# Antibody variants against an actinomycete PEP-utilizing enzyme

A lone glutamate stood out in the otherwise uncharged, largely helical site on the target, a PEP-utilizing enzyme from Actinomycetes. The binder was an antibody Fv. All structures and binding effects here were computed, not measured, and may be mistaken.

Target sequence: MSTPHPEAAPGEVLLTGIAAGPGTAVGPARIVGGPDDFARFRPGDVLVCRTTSPAWTPLLATACAVVTETGGLSAHAAIVARELGIPAVVAAPKAMITLTDGLLVRVDGTRGHVAVPNAGRI

Starting Fv: VH: EVQLVESGGGLVQPGGSLRLSCAASGFTLYLWGMNWVRQAPGKGLEWVGQILLEPLGVTTHYAESVKGRFTISRDDSKNSLYLQMNSLKTEDTAVYYCARYNRRKNMVDYWGQGTTVTVSS VL: DIVMTQTPLSLSVTPGQPASISCKSSQSLVNKNGINLLNWVLQKPGQSPQRLIYEASKRASGVPDRFSGSGSGTDFTLKISRVEAEDVGVYYCMQIYKGVTFGQGTKLEIK

Folding the sequences together gives this model.
């Protein structure tokens, strides 16, 4: 059983995946396990999930960034993220347990990183 | 390249109906918010309505002047937006534009070239 | 409905001189994140509207830096530092905070 996440330094990389949609965005991580969680998602959240399918498109369309545990450059989340111009990190193992629901994160889709936001910045 | 092309305008008598189409290319229309905006001859721009994608599904909103008479819909398989206009009045005479809403930038970013509706006896 | 009021409704400007257009809203356009939900659009003669400024002060892609937007809350300004012939047309402010509402338009002419 992993311990609670210690407070990480500004800019610290929390997880790495495939750079699937360029750019950076900062927002609260929203852990979404399935359709029963859709009502908890707010526009501007970072969508954190295992994978996506067409039923997830409304969440992607309202997200500031997306992080998935599986998939590649041709995955549904990656394709939709690039269409919308939001950062995407896919194939990031254990993202749903590594990130705490509501944790403010910086998604760097250019480098494939999910990190602690830089100090003094939004 | 993003393009929006309106069609279906024409001459119609008061009380008639008309359906406008907006064909989208260069982007997946379903993923974006879309607006209808009109411009009466010699007048300014007037918003007609919008269709938005929210986390729990699709919503539509209309200006009071058209509420109950106009309906916005789309056909994802044709990548097209529609405006069904019923019970038309002479004051509905205008050039009708479709326009894409970019939620990330809070900007209406692309406009079509417009289609002309004339409501006259 | 949010009422948008533009002044002046018409502007005649000597080429190379500045222009300024005011837009006032009947309600604050600031959302919960502190962002002003105001666009400026330009309609050149015989053309459809085109994007100019978003979020009150940010230039859309391809818009020359002689265009600038400012203001917050209920009072907004579009400025052109040096008017050129290609700038002729009708300028609209547009709120997107609650539904969509346009100002009346400001017609910019040369001379």
């Amino acid at each position: 059983m992993s311990t609670p996440h210690p407070e990480a330094a500004p800019g610290e990389v929390l997880l790495t995946g495939i750079a699937a949609g360029p750019g950076t965005a900062v927002g609260p991580a929203r852990i979404v396990g399935g359709p029963d969680d859709f009502a908890r998602f707010r526009p501007g959240d970072v969508l954190v999930c295992r994978t996506t399918s067409p039923a997830w498109t409304p969440l992607l369309a309202t997200a500031c960034a997306v992080v998935t545990e599986t998939g590649g450059l041709s995955a549904h989340a990656a394709i939709v993220a690039r269409e919308l111009g939001i950062p995407a990190v896919v194939a990031a193992p254990k993202a749903m347990i590594t990130l705490t629901d509501g944790l403010l994160v910086r998604v760097d889709g250019t480098r494939g990183h999910v990190a602690v936001p830089n100090a003094g910045r939004i | 390249e993003v393009q929006l092309v309106e069609s279906g305008g024409g001459l119609v008598q008061p009380g008639g109906s008309l359906r406008l189409s907006c064909a989208a290319s260069g982007f997946t229309l379903y993923l974006w918010g879309m607006n209808w905006v009109r411009q009466a001859p010699g007048k300014g721009l007037e918003w007609v309505g919008q269709i938005l994608l929210e986390p729990l599904g699709v919503t539509t909103h209309y200006a009071e002047s058209v509420k109950g008479r106009f309906t916005i819909s789309r056909d994802d398989s044709k990548n097209s937006l529609y405006l069904q206009m019923n019970s038309l009045k002479t004051e509905d005479t205008a050039v009708y534009y479709c326009a894409r809403y970019n939620r990330r930038k809070n900007m209406v970013d692309y406009w079509g070239q417009g289609t002309t509706v004339t409501v006259s006896s | 409905d949010i009422v948008m009021t533009q002044t002046p409704l018409s502007l005649s400007v000597t080429p190379g001189q500045p222009a300024s257009i005011s837009c006032k809203s009947s309600q604050s356009l600031v959302n919960k994140n502190g962002i002003n939900l105001l666009n400026w659009v330009l309609q050149k003669p015989g053309q459809s509207p085109q994007r100019l400024i978003y979020e009150a002060s940010k230039r859309a892609s391809g818009v020359p830096d002689r265009f600038s937007g400012s203001g917050s809350g209920t009072d907004f300004t579009l400025k052109i530092s040096r008017v050129e012939a290609e700038d002729v047309g009708v300028y609209y402010c547009m709120q997107i905070y609650k539904g969509v509402t346009f100002g009346q338009g400001t017609k910019l002419e040369i001379k």

H: and L: mark the binder's heavy and light chains, each numbered sequentially, and target residues have no prefix. The starting Fv met the target through its heavy-chain CDR loops. Each mutant was compared with the parent sequence, the best design up to that point.

## 1. H:W32F

In CDR-H1, H:W32 rested against L84. The binder bearing H:W32F was predicted to underperform the parent sequence. No reliable pose emerged, but the smaller ring may have covered the leucine or supported the loop less well.

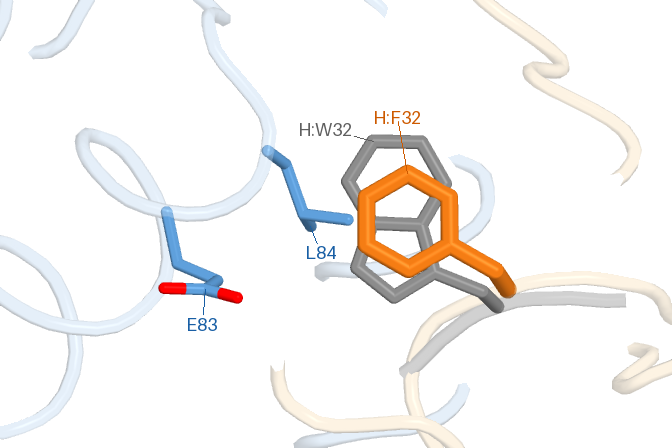
H:W32F is shown with the old side chain in gray, the new one in orange, and target residues E83 and L84 in blue. Each close-up shows one of several predicted models, with close polar atoms joined by dashes; some don't hold up in repeat predictions, and the text doesn't count them.

## 2. H:L53V

H:L53, in CDR-H2, lay against P58 and A61. Here H:L53V raised predicted binding, and the mutant became the parent sequence. Valine kept both contacts, while H:R104 gained one with L84. A shorter hydrophobic side chain perhaps let the loops settle closer.

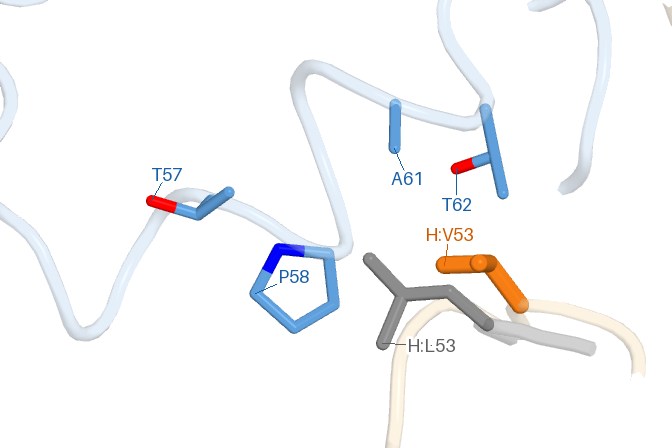
H:L53V is shown with target residues T57, P58, A61 and T62.

## 3. H:W32F and H:R104H

H:W32 touched L84, while H:R104 in CDR-H3 hydrogen-bonded to the backbone of L60, A61 and A63 and leaned on L84 and I86. Engineered into the parent sequence, H:W32F and H:R104H loosened modelled binding. Phenylalanine met E83 and L84, and histidine retained only I86. Either substitution could have contributed, although H:W32F had already been unfavorable alone.

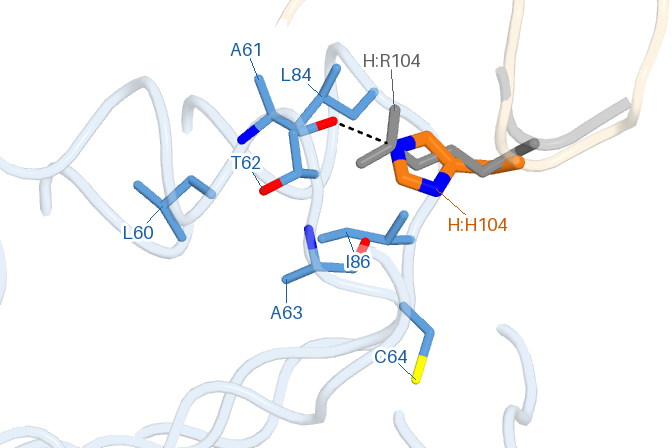
H:R104H appears beside target residues L60, A61, A63, L84 and I86.

## 4. H:F27R and H:L31Y

H:F27 only grazed E83, whereas H:L31 nestled among T57, V80, E83 and L84. Predicted binding with H:F27R and H:L31Y worsened greatly. The mutant could not be placed with confidence. Tyrosine may have been too bulky for the leucine's niche, but its effect was not separated from the arginine's.

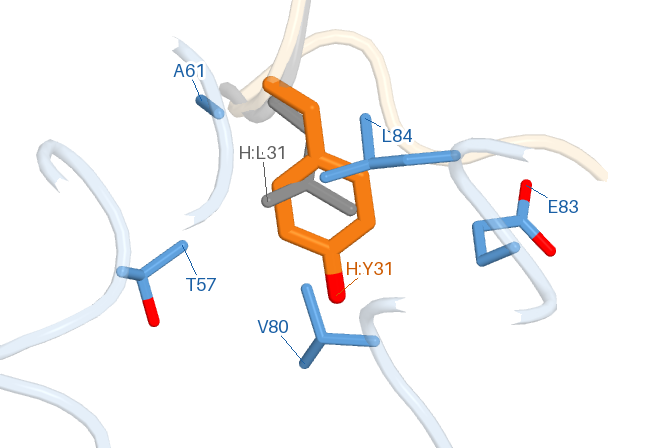
H:L31Y is drawn among target residues T57, V80, E83 and L84.

## 5. H:E54Q and H:R104F

H:E54 skimmed P43, P58 and T62, and H:R104 bonded to the target backbone. Against the parent sequence, the mutant with H:E54Q and H:R104F was computed to bind far more weakly. Its contacts remained uncertain. A phenyl ring cannot replace arginine's hydrogen bonds, a plausible cost, though removing the glutamate's charge may also have mattered.

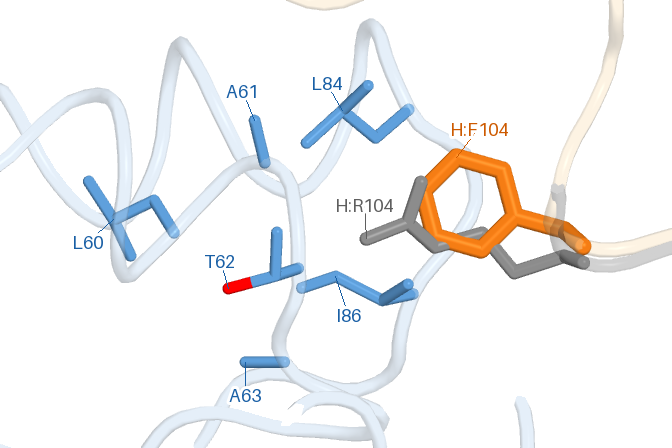
H:R104F is laid onto the earlier design's pose, near target residues L60, A61, A63 and I86.

## 6. H:V53T

H:V53 sat against P58 and A61. The binder bearing H:V53T fell far below the parent sequence in the predictions and had no dependable pose. Threonine is about valine's size but exchanges a methyl for a hydroxyl, so burying a polar group against these nonpolar residues was the likely penalty.

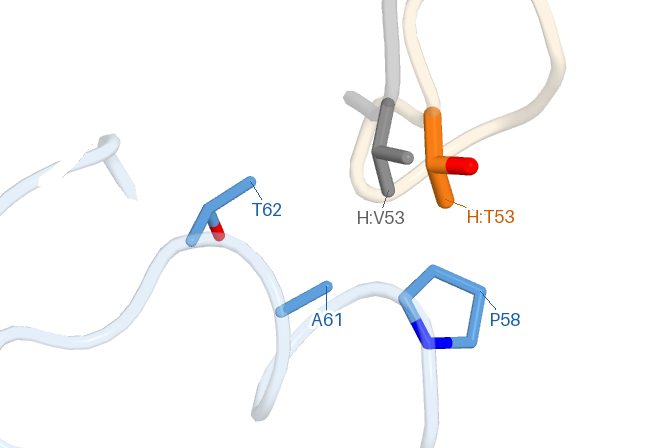
H:V53T is shown beside target residues P58, A61 and T62.

## 7. H:P55W

H:P55, in CDR-H2, fitted against F41, P43 and T62. Here H:P55W sharply lowered expected binding. No convincing complex was obtained. Tryptophan may have crowded this spot, and losing proline's backbone constraint could have changed the loop's shape.

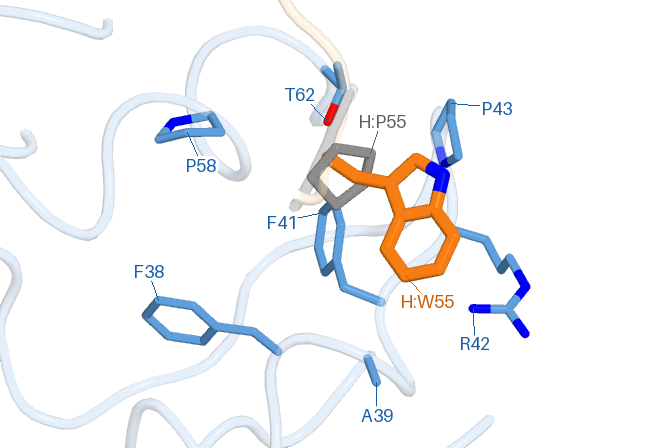
H:P55W appears with target residues including F38, F41, P43 and T62.

## 8. H:R104F

H:R104 donated hydrogen bonds to the L60, A61 and A63 backbone and contacted L84 and I86. Introduced alone into the parent sequence, H:R104F greatly loosened predicted binding. The pose was unresolved, but the result suggested that hydrophobic bulk could not stand in for a donor to the backbone carbonyls.

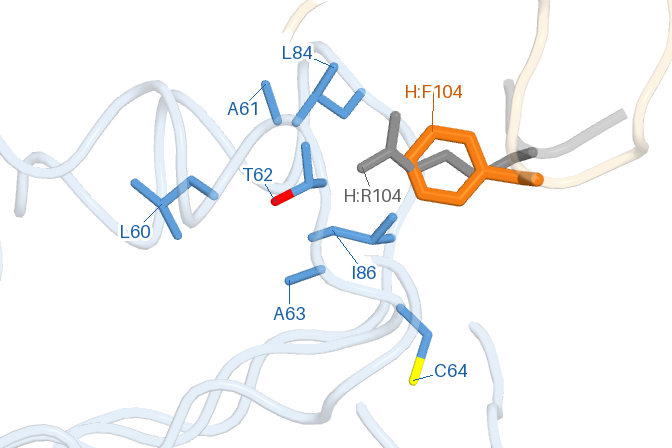
H:R104F is drawn with target residues L60, A61, A63, L84 and I86.

## 9. H:P55L and H:R104S

H:P55 met F41, P43 and T62, while H:R104 reached the backbone around A61. Modelled binding with H:P55L and H:R104S worsened steeply, leaving no trustworthy pose. Leucine may have disturbed CDR-H2 and serine was probably too short to reach the backbone, but their effects could not be disentangled.

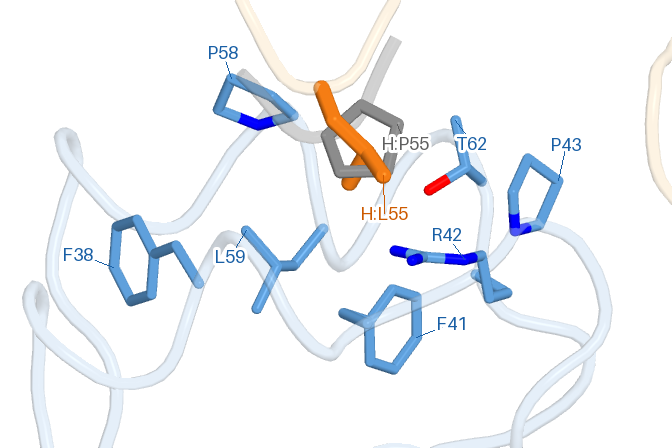
H:P55L is shown near target residues F41, P43, P58 and T62.

## 10. H:V53M and H:E54F

H:V53 contacted P58 and A61, and H:E54 lightly brushed P43, P58 and T62. Compared with the parent sequence, H:V53M with H:E54F gave far weaker predicted binding. New contacts could not be assigned. Adjacent, larger side chains may have overfilled the space around P58.

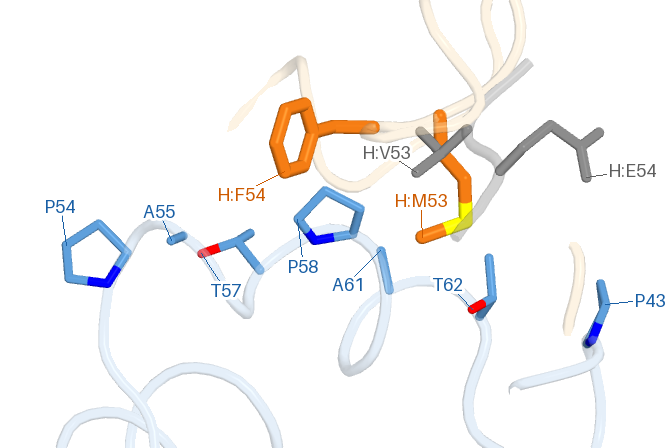
H:V53M and H:E54F are laid onto the earlier design's pose, by target residues P43, P58, A61 and T62.

## 11. H:L31N and H:R104Y

H:L31 touched T57, V80, E83 and L84, and H:R104 made its backbone bonds around A61. The binder bearing H:L31N and H:R104Y was predicted to underperform the parent sequence by a wide margin. Its placement was uncertain. Asparagine possibly suited the largely nonpolar niche poorly, while tyrosine may have shared phenylalanine's difficulty at H:104.

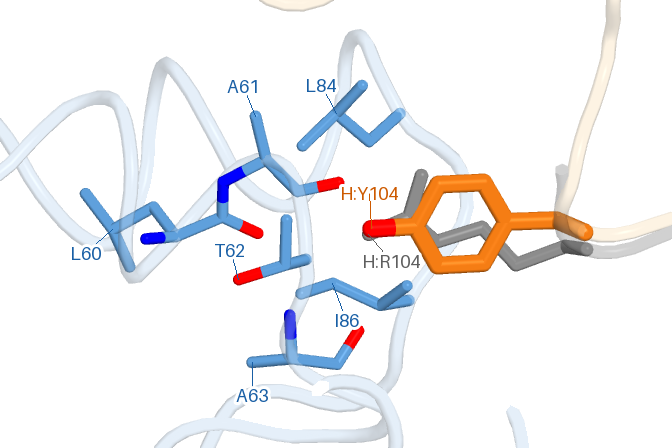
H:R104Y is overlaid on the earlier design's pose, with target residues L60, A61, A63 and I86.

## 12. H:Y30F and H:R104H

H:Y30 leaned on T57, while H:R104 bonded to the backbone and touched L84 and I86. Here H:Y30F and H:R104H together raised computed binding, and both were carried forward. Phenylalanine stayed on T57. Histidine kept the I86 contact and, unlike in mutant 3, a hydrogen bond to the A61 backbone. The tyrosine hydroxyl seemed dispensable and a compact donor adequate, but neither substitution could be credited alone.

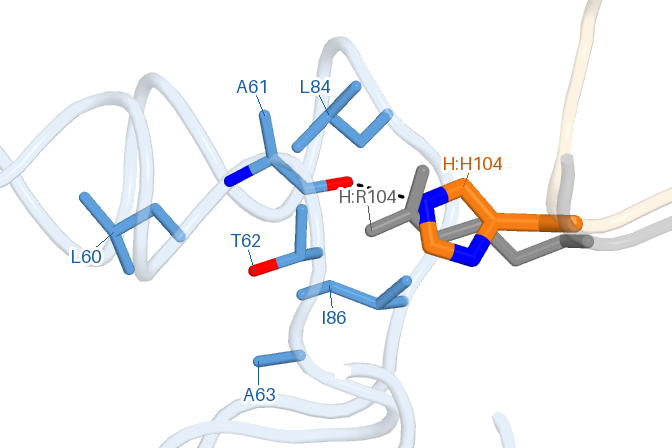
H:R104H is shown among target residues A61, T62, A63, L84 and I86.

## 13. H:F27H and H:F30L

H:F27 scarcely reached E83, and H:F30 rested on T57. Built into the parent sequence, H:F27H and H:F30L tightened predicted binding, and both were kept. Histidine still only grazed E83, leucine remained against T57, and H:V53 lost its contact with A61. T57 apparently needed no aromatic partner, but the contacts did not explain the gain.

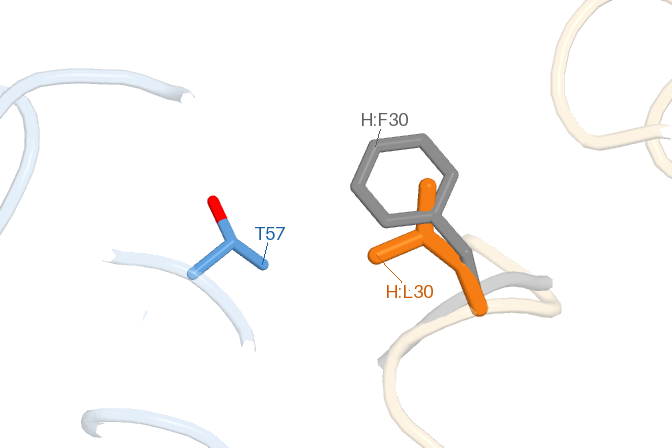
H:F30L appears beside target residue T57.

## 14. H:W32F and L:K98D

H:W32 lay against L84, while L:K98 in CDR-L3 had no lasting target contact. Expected binding with H:W32F and L:K98D worsened, so the parent sequence stayed. Phenylalanine retained L84, H:H104 also reached it, and aspartate made no consistent contact. Losing tryptophan was a plausible cause, as in mutant 1, though the charge reversal could have contributed.

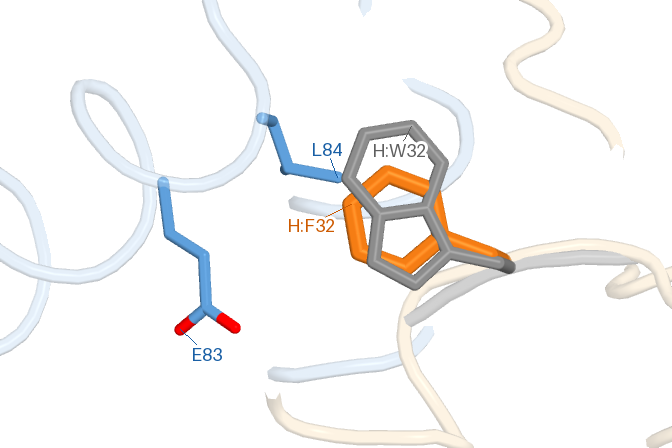
H:W32F is drawn with target residues E83 and L84.

## Final design and target preferences

Mutant 13 was the best overall, with predicted binding far better than the start. Its net substitutions were H:F27H, H:Y30L, H:L53V and H:R104H, and its interface was modelled with confidence.

Final Fv: VH: EVQLVESGGGLVQPGGSLRLSCAASGHTLLLWGMNWVRQAPGKGLEWVGQILVEPLGVTTHYAESVKGRFTISRDDSKNSLYLQMNSLKTEDTAVYYCARYNRHKNMVDYWGQGTTVTVSS VL: DIVMTQTPLSLSVTPGQPASISCKSSQSLVNKNGINLLNWVLQKPGQSPQRLIYEASKRASGVPDRFSGSGSGTDFTLKISRVEAEDVGVYYCMQIYKGVTFGQGTKLEIK

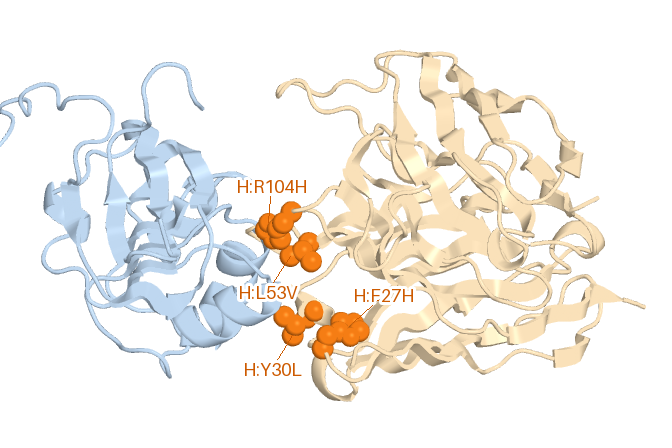
The final complex is shown with the target in pale blue, the binder in pale orange, and side chains that differ from the start as orange spheres.

The predictions favored a mostly hydrophobic heavy-chain surface with well-placed hydrogen bonds. In CDR-H1, H:T28 hydrogen-bonded to the site's lone glutamate, E83. Leucine suited H:30 against T57 and H:31 against V80, E83 and L84, while tryptophan was preferred at H:32 over L84.

CDR-H2 fared best with a small nonpolar valine at H:53, against P58 and T62, and proline at H:55, against F41, P43 and T62. In CDR-H3, H:104 appeared to need a donor able to reach the A61 backbone while touching I86, as arginine and histidine could. H:L56 on F38 and A39 and H:R103 on T62 completed the interface, though these, like H:T28, were never varied.

Single substitutions argued against phenylalanine at H:32 or H:104, polar threonine at H:53, and bulky tryptophan at H:55. Less certainly, because they came in pairs, the predictions also disfavored tyrosine or asparagine at H:31, larger side chains at H:53 and H:54, leucine at H:55, and serine or tyrosine at H:104.